The target is a fibronectin type-III domain-containing protein from the fish group Euteleosteomorpha, and the sequence used may be only part of it. The site spans several β-strands and nearby loops, where hydrophobic side chains lie among charged ones.

Target sequence: MDAPLNLTASEVNHRSALISWQPPIADIDNYMLTYKSADGNRKELILDAEDTWIRLEGLAETTEYTVRLQAARGLETSGIISMAFTTGNRLFATPQNCAQHLLNGESLNGVYTIYINRDANQGVQVYCDMTTDEGGWIVFQRRQNGLTDFSRKWNDYRVGFGNLEDEFWLGLDNIQKLSAQGRYELRIDMKDGQESVYANYDKFAIGDTRNLYKLRIGEYNGTAGDSLTYHQGRPFSTKDRDNDIAVTNCALSYKGAWWYKNCHRANLNGKYGESRHSQGINWYHWKGHEFSVPFVEMKMRPFNYRSISGKRRRSTPPE

The starting design is a 63-residue minibinder: MDEYIVVNGRRYYYVGDNYRYTRKDGWIYFYLYERGRLEEVVIIKDQPAEKAIRLFWQFLEIR

Backbone model:
Amino acid sequence: MDAPLNLTASEVNHRSALISWQPPIADIDNYMLTYKSADGNRKELILDAEDTWIRLEGLAETTEYTVRLQAARGLETSGIISMAFTTGNRLFATPQNCAQHLLNGESLNGVYTIYINRDANQGVQVYCDMTTDEGGWIVFQRRQNGLTDFSRKWNDYRVGFGNLEDEFWLGLDNIQKLSAQGRYELRIDMKDGQESVYANYDKFAIGDTRNLYKLRIGEYNGTAGDSLTYHQGRPFSTKDRDNDIAVTNCALSYKGAWWYKNCHRANLNGKYGESRHSQGINWYHWKGHEFSVPFVEMKMRPFNYRSISGKRRRSTPPE
Amino acid sequence: MDEYIVVNGRRYYYVGDNYRYTRKDGWIYFYLYERGRLEEVVIIKDQPAEKAIRLFWQFLEIR
């Protein structure tokens, strides 16, 4: 029985590696793959005859692993083929956003600590969405059940409120500091039962307190229709701080806090489940002013975070 | 027949004297603990326990 061929490691990072091989010519029942570091326990994988690759996970960083592979048919075995690879370091020691956590290999949605300007003394807990559109999103607002009161005053909207695992607003100060770290894009996910839509803006930042957190967004794309560009350049308003251009207090009238103008096309901090005109969680260009969207997430990440994976140009000068 | 121990809310079934197995995320993990130390882990794709245990013993016999 001939051995497997071309045992290789690829896509090696600080915690994982892709192991691949070519099958033997002989008919086999299974493979036996062994991997071990000098300080670690031996781990053995029994793989199916049709397998030609496996991703090893949970590896120690900066560590050499020896991989051995052989085929089996019952108790009969092939010769052993072996190779070694070395894992790298974490790419980002003080991640400044969810995308850097994802690039470090953190793939689960949940709460992470990020560090503004890579400063270990400026840690902020945020919720990371690691799955939507290749992940790496800092979620800064969520609506899903109406259990958190969003009819809050200016100071509450500045500092943030709610629970990162449920409904929350991250806080205008945090949103400003995070979006000022570089060019960020904005995504808004909205759901109604089985219907899902989104809006994306290829630039997102808000001004500081002196600029009243003025909204700055780029170009729209998405499926929800563009209900946010109407609000471009507007200061943020709350019921106790009226910065809109209407004769009325928009935040007070429409039960929310937003970059109101006269008054809104989007009211995502509005009253949960409210069908009265313009008082609910509205996205006008999707379902109008009399439908309160039952699920909303507002999130941001670095622009052009998505890279073309798996394809790298080798830049070798002609000799 | 199906004797087990629970550790941190997960069931581990006995195999011979020195091994325990559990199922996680589409895999079956066979653990050897000696004197409180994990010495060996054998990992098999999720399948009926009788077949997985047979493959596990065949692997140990071969190596």

Every structure described here, and every gain, loss or lack of change, is computed rather than measured. Each trial mutates the parent, the best binder design so far.

Trial 1 makes K45N in the binder's fifth strand. The starting design has no reliable placement on the target, so K45 has no assignable partners. Predicted binding is weaker. The variant cannot be placed either, leaving no contacts to explain the loss.

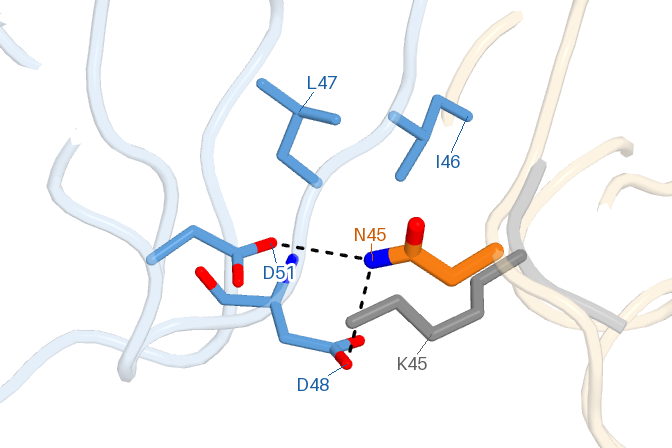
K45N near target I46, L47, D48 and D51, with the old side chain gray, the new one orange and target residues blue. Here and below, any dashes link polar atoms that lie close in one sampled model; the discussion ignores those that don't recur across predictions.

Trial 2 combines E40M/W57Y, in the fifth strand and the helix, again with no known contacts for the old residues. The modelled interaction gets much stronger, and this variant becomes the parent. The binder now adopts a defined position, with M40 against target R42 and E44, while Y57 makes no lasting contact. The smaller aromatic ring might help through the binder's own fold, but this trial cannot separate the two mutations.

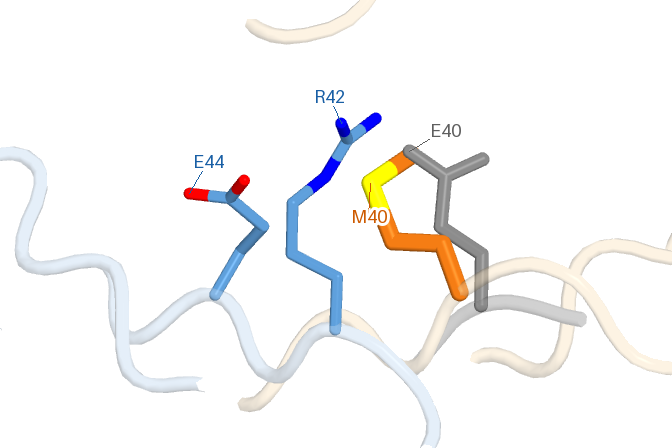
E40M with target R42 and E44.

Trial 3, F59Y, adds a hydroxyl to a helix residue whose ring rests on target M32, E44 and I46. The variant scores below the parent. Y59 keeps those neighbors and hydrogen-bonds to E44, but binder M40 leaves target R42, and binder R63 loses its bond to target Q70 and approaches the similarly charged R42. These disturbances may outweigh the new bond.

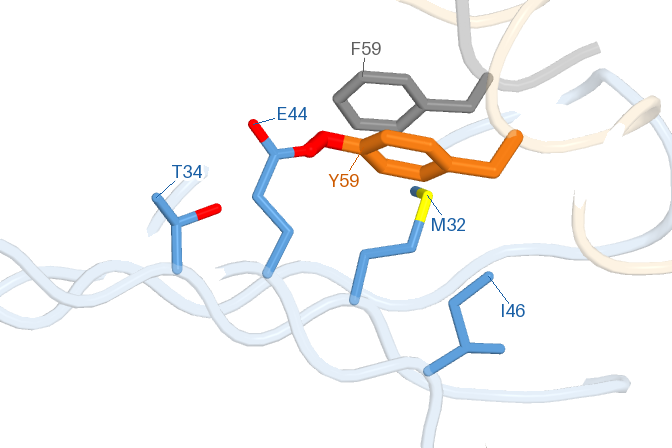
F59Y with target M32, T34, E44 and I46.

In trial 4, I62T alters a helix residue lying against target M32, L75 and T77. The mutation is predicted to be harmful. Threonine still reaches L75 and T77 but not M32, suggesting that this patch prefers a larger, less polar side chain.

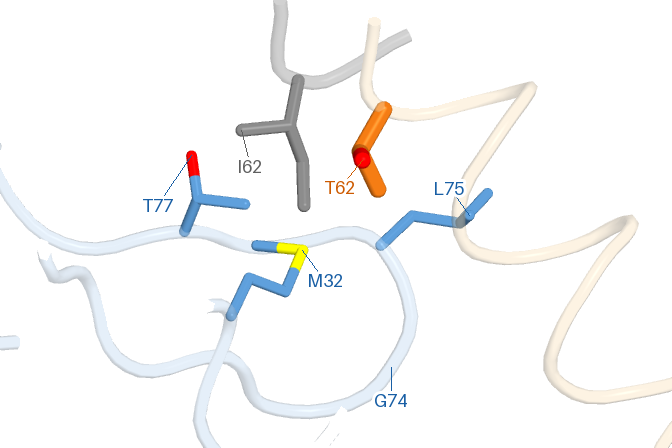
I62T with target M32, G74, L75 and T77.

Trial 5 makes two charge-preserving mutations, E39D/R63K. Strand residue E39 only grazes target N41 and R42, while the terminal R63 hydrogen-bonds to target Q70. Predicted binding is about the same, and the parent is kept. Both replacements reproduce the old contacts, which probably explains the tolerance, although binder V42 loses touch with target E44.

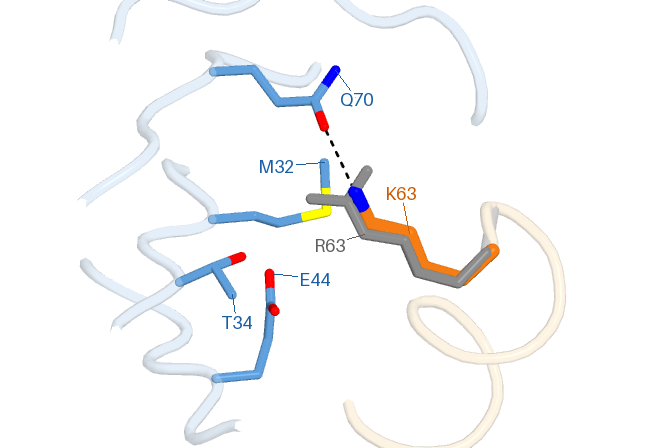
R63K with target M32, T34, E44 and Q70.

Trial 6, K45E, reverses the charge of a lysine that now forms salt bridges with target D48 and D51. The variant scores far below the parent. It has no dependable bound position, plausibly because the target's acidic loop repels glutamate.

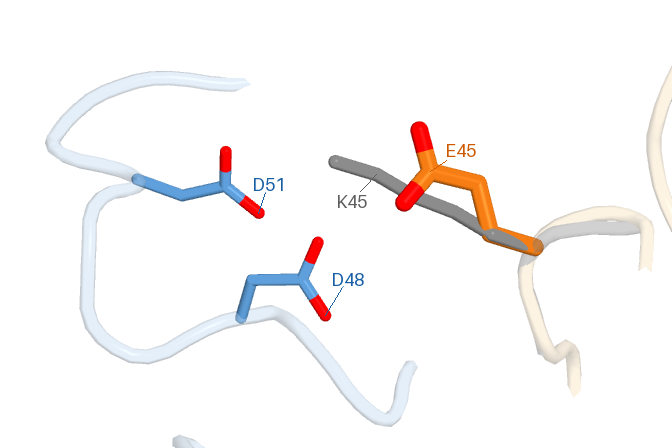
K45E, laid onto the parent's pose, with target D48 and D51.

Trial 7 introduces I44W/Q58H. In the fifth strand, I44 rests on target I46, and in the helix, Q58 hydrogen-bonds to the backbone of target G74. Predicted binding is much weaker, and the binder's placement becomes uncertain. Tryptophan may be too bulky, or histidine unable to reproduce glutamine's bond, but neither is tested alone.

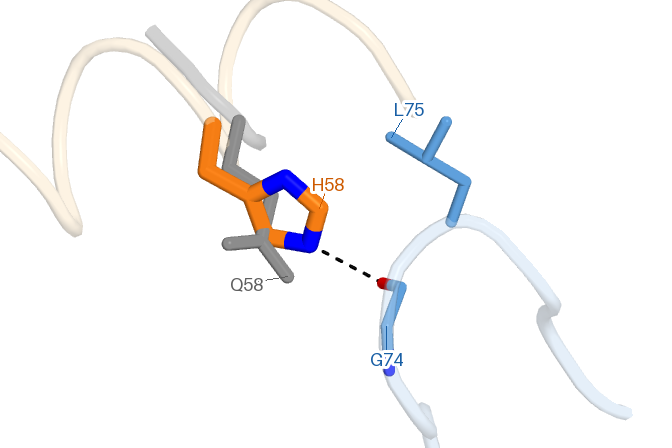
Q58H with target G74 and L75.

Trial 8, I43V, trims a strand residue that touches target L45 and forms backbone hydrogen bonds with target E44 and I46. The mutation is predicted to be helpful and is carried forward. Valine preserves these contacts, and binder V42, L55 and Q58 gain packing against target L45, I46 and L75, respectively. Meanwhile binder M40 loses its contacts, and V41 its backbone bond to target R42. The smaller side chain may let strand and helix settle more snugly against the hydrophobic surface.

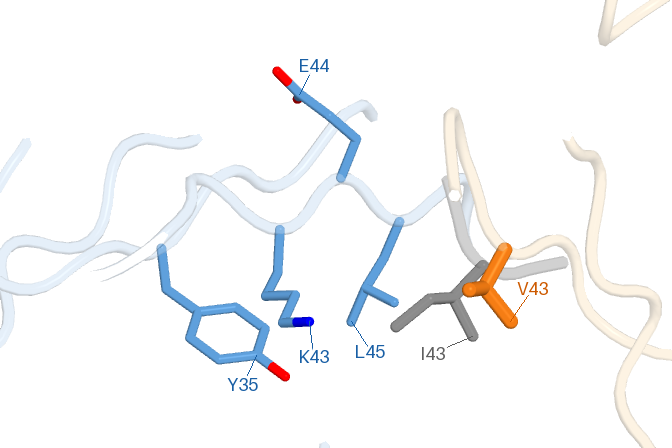
I43V with target Y35, K43, E44 and L45.

Trial 9, F59M, replaces the ring lying on target M32, E44 and I46 with a flexible chain. The modelled interaction gets much weaker, and no reliable complex emerges. Hydrophobicity alone seems insufficient here. Together with F59Y, the result suggests a preference for a rigid, wholly nonpolar ring.

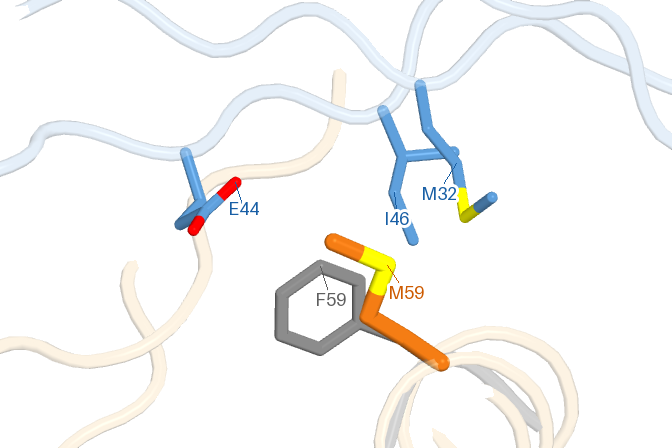
F59M, laid onto the parent's pose, with target M32, E44 and I46.

Trial 10 makes Q47G/L55F. Loop residue Q47 just brushes target D48, and helix residue L55 contacts target I46. The pair is predicted to be very harmful, leaving the binder without a settled position. Glycine could loosen the loop, or phenylalanine could crowd the packing around I46; their shares cannot be distinguished.

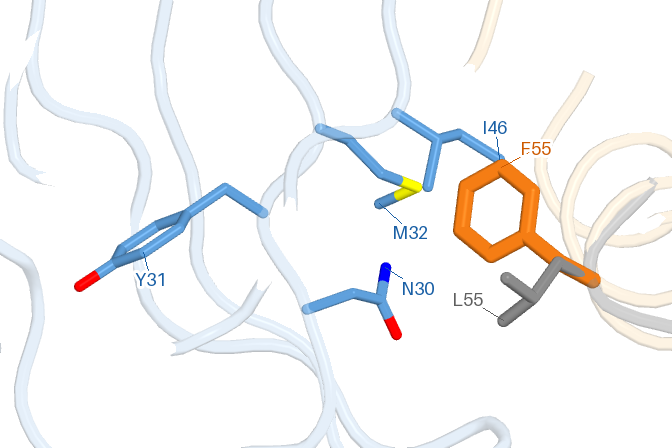
L55F, laid onto the parent's pose, with target N30, Y31, M32 and I46.

Trial 11 places two arginines in the helix, Q58R/I62R. Q58 lies against target G74 and L75, and I62 against target M32, L75 and T77. Predicted binding is far weaker, with no trustworthy placement from which to read new contacts. Long, charged side chains may be a poor match for this largely nonpolar patch, though either mutation could be responsible.

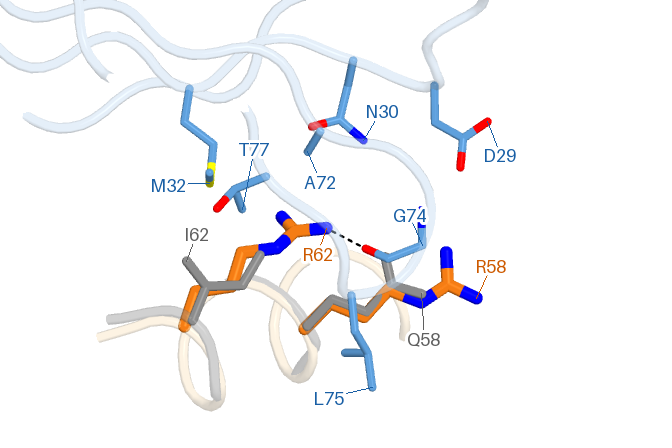
Q58R/I62R with target D29, N30, M32, A72, G74, L75 and T77.

Trial 12, M40E, restores the original glutamate where the parent's methionine has no persistent partner. The variant scores above the parent and replaces it. E40 forms a salt bridge with target K43, a likely source of the gain. This also hints that W57Y drove the improvement in trial 2, although the intervening I43V makes that inference uncertain.

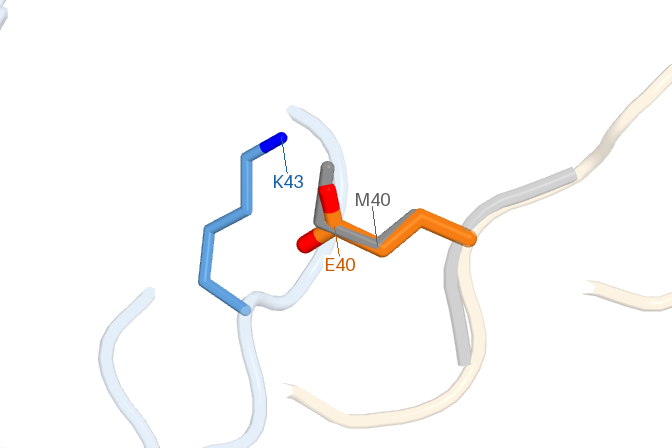
M40E with target K43.

Trial 13 makes E61R/I62R in the helix. Both old residues touch target L75, and I62 also meets target M32 and T77. The modelled interaction gets much weaker. R61 stays on L75, whereas R62 leaves it, retains M32 and T77, and hydrogen-bonds to target N30 and the G74 backbone. Binder L55, Q58 and R63 lose contacts with target I46, G74 and T34, respectively, so the new bonds may come at the cost of a well-seated helix. I62R is common to both unfavorable arginine pairs, but is never isolated.

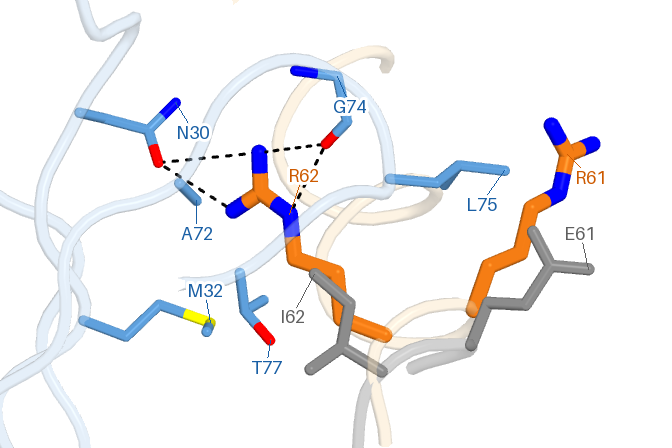
E61R/I62R with target N30, M32, A72, G74, L75 and T77.

Trial 14 repeats K45N in the current parent. Here K45 shares a backbone hydrogen bond with target I46, lies along target L47 and D48, and forms a salt bridge with target D51. The variant scores far below the parent. Asparagine touches D48 and hydrogen-bonds to both aspartates, but the binder shifts, losing the backbone bond, the L47 contact and the bond from its R63 to target Q70. A short, neutral amide apparently cannot replace lysine's reach and charge.

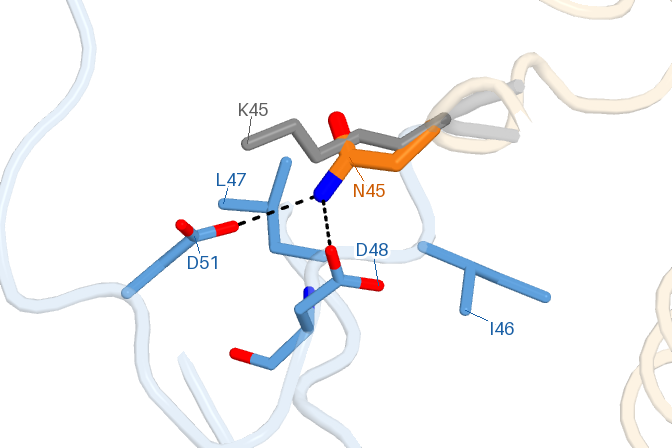
K45N with target I46, L47, D48 and D51.

Trial 15, K45R, exchanges the same lysine, with its contacts to target I46, L47, D48 and D51, for another positive residue. Predicted binding is much weaker. Arginine retains only the D51 salt bridge, and binder R63 loses its bonds to target T34 and Q70. Charge is therefore probably only part of the requirement: lysine's slender chain may fit where the broad guanidinium group disturbs strand pairing.

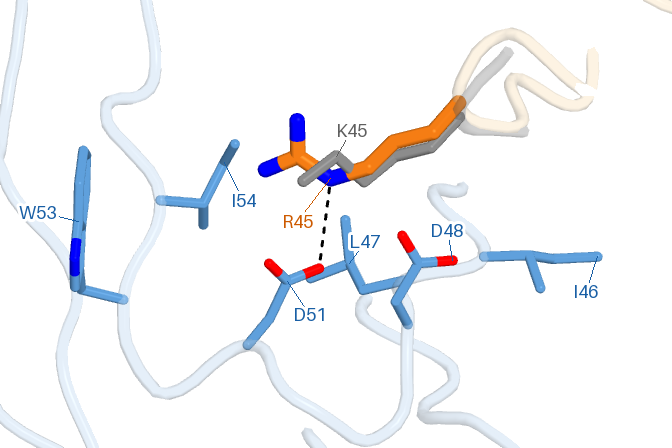
K45R with target I46, L47, D48, D51, W53 and I54.

The best design overall comes from trial 12. It differs from the start by I43V/W57Y and has far stronger predicted binding, with a confidently modelled interface.

Final sequence: MDEYIVVNGRRYYYVGDNYRYTRKDGWIYFYLYERGRLEEVVVIKDQPAEKAIRLFYQFLEIR

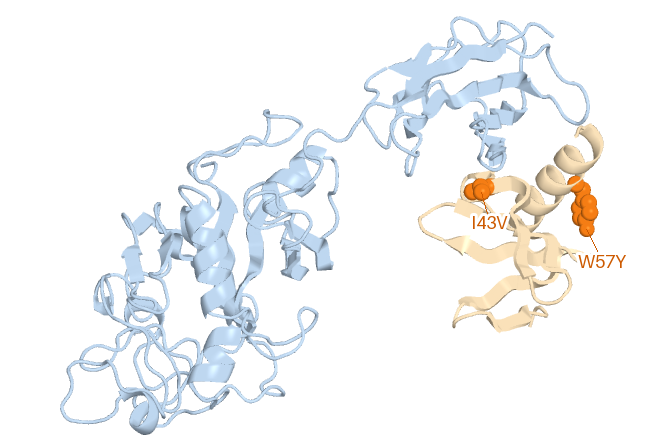
The final complex, with the target pale blue, the binder pale orange and the side chains changed by I43V/W57Y as orange spheres.

Against this target, the predictions favor a binder strand that pairs with the backbone of target E44 and I46 through positions 43 and 45. Valine is preferred to isoleucine at 43, with V42 and I44 packing alongside and binder W27 covering target L47 and I54. Complementary charges flank the pairing: glutamate at 40 for target K43, and specifically lysine at 45 for target D51. On the helix, the favored arrangement has L55 and F59 over target I46, I62 on target M32, L75 and T77, and Q58 and E61 against L75. Tyrosine at 57 may help indirectly, and position 63 appears to accept arginine or lysine for bonding to target Q70.

The predictions disfavor asparagine, glutamate or arginine at 45, tyrosine or methionine at 59, and threonine at 62. Paired mutations also caution against large aromatics at 44 and 55 and arginines facing the target's L75 patch. Throughout, added hydrogen bonds appear to be poor compensation for lost packing or strand pairing.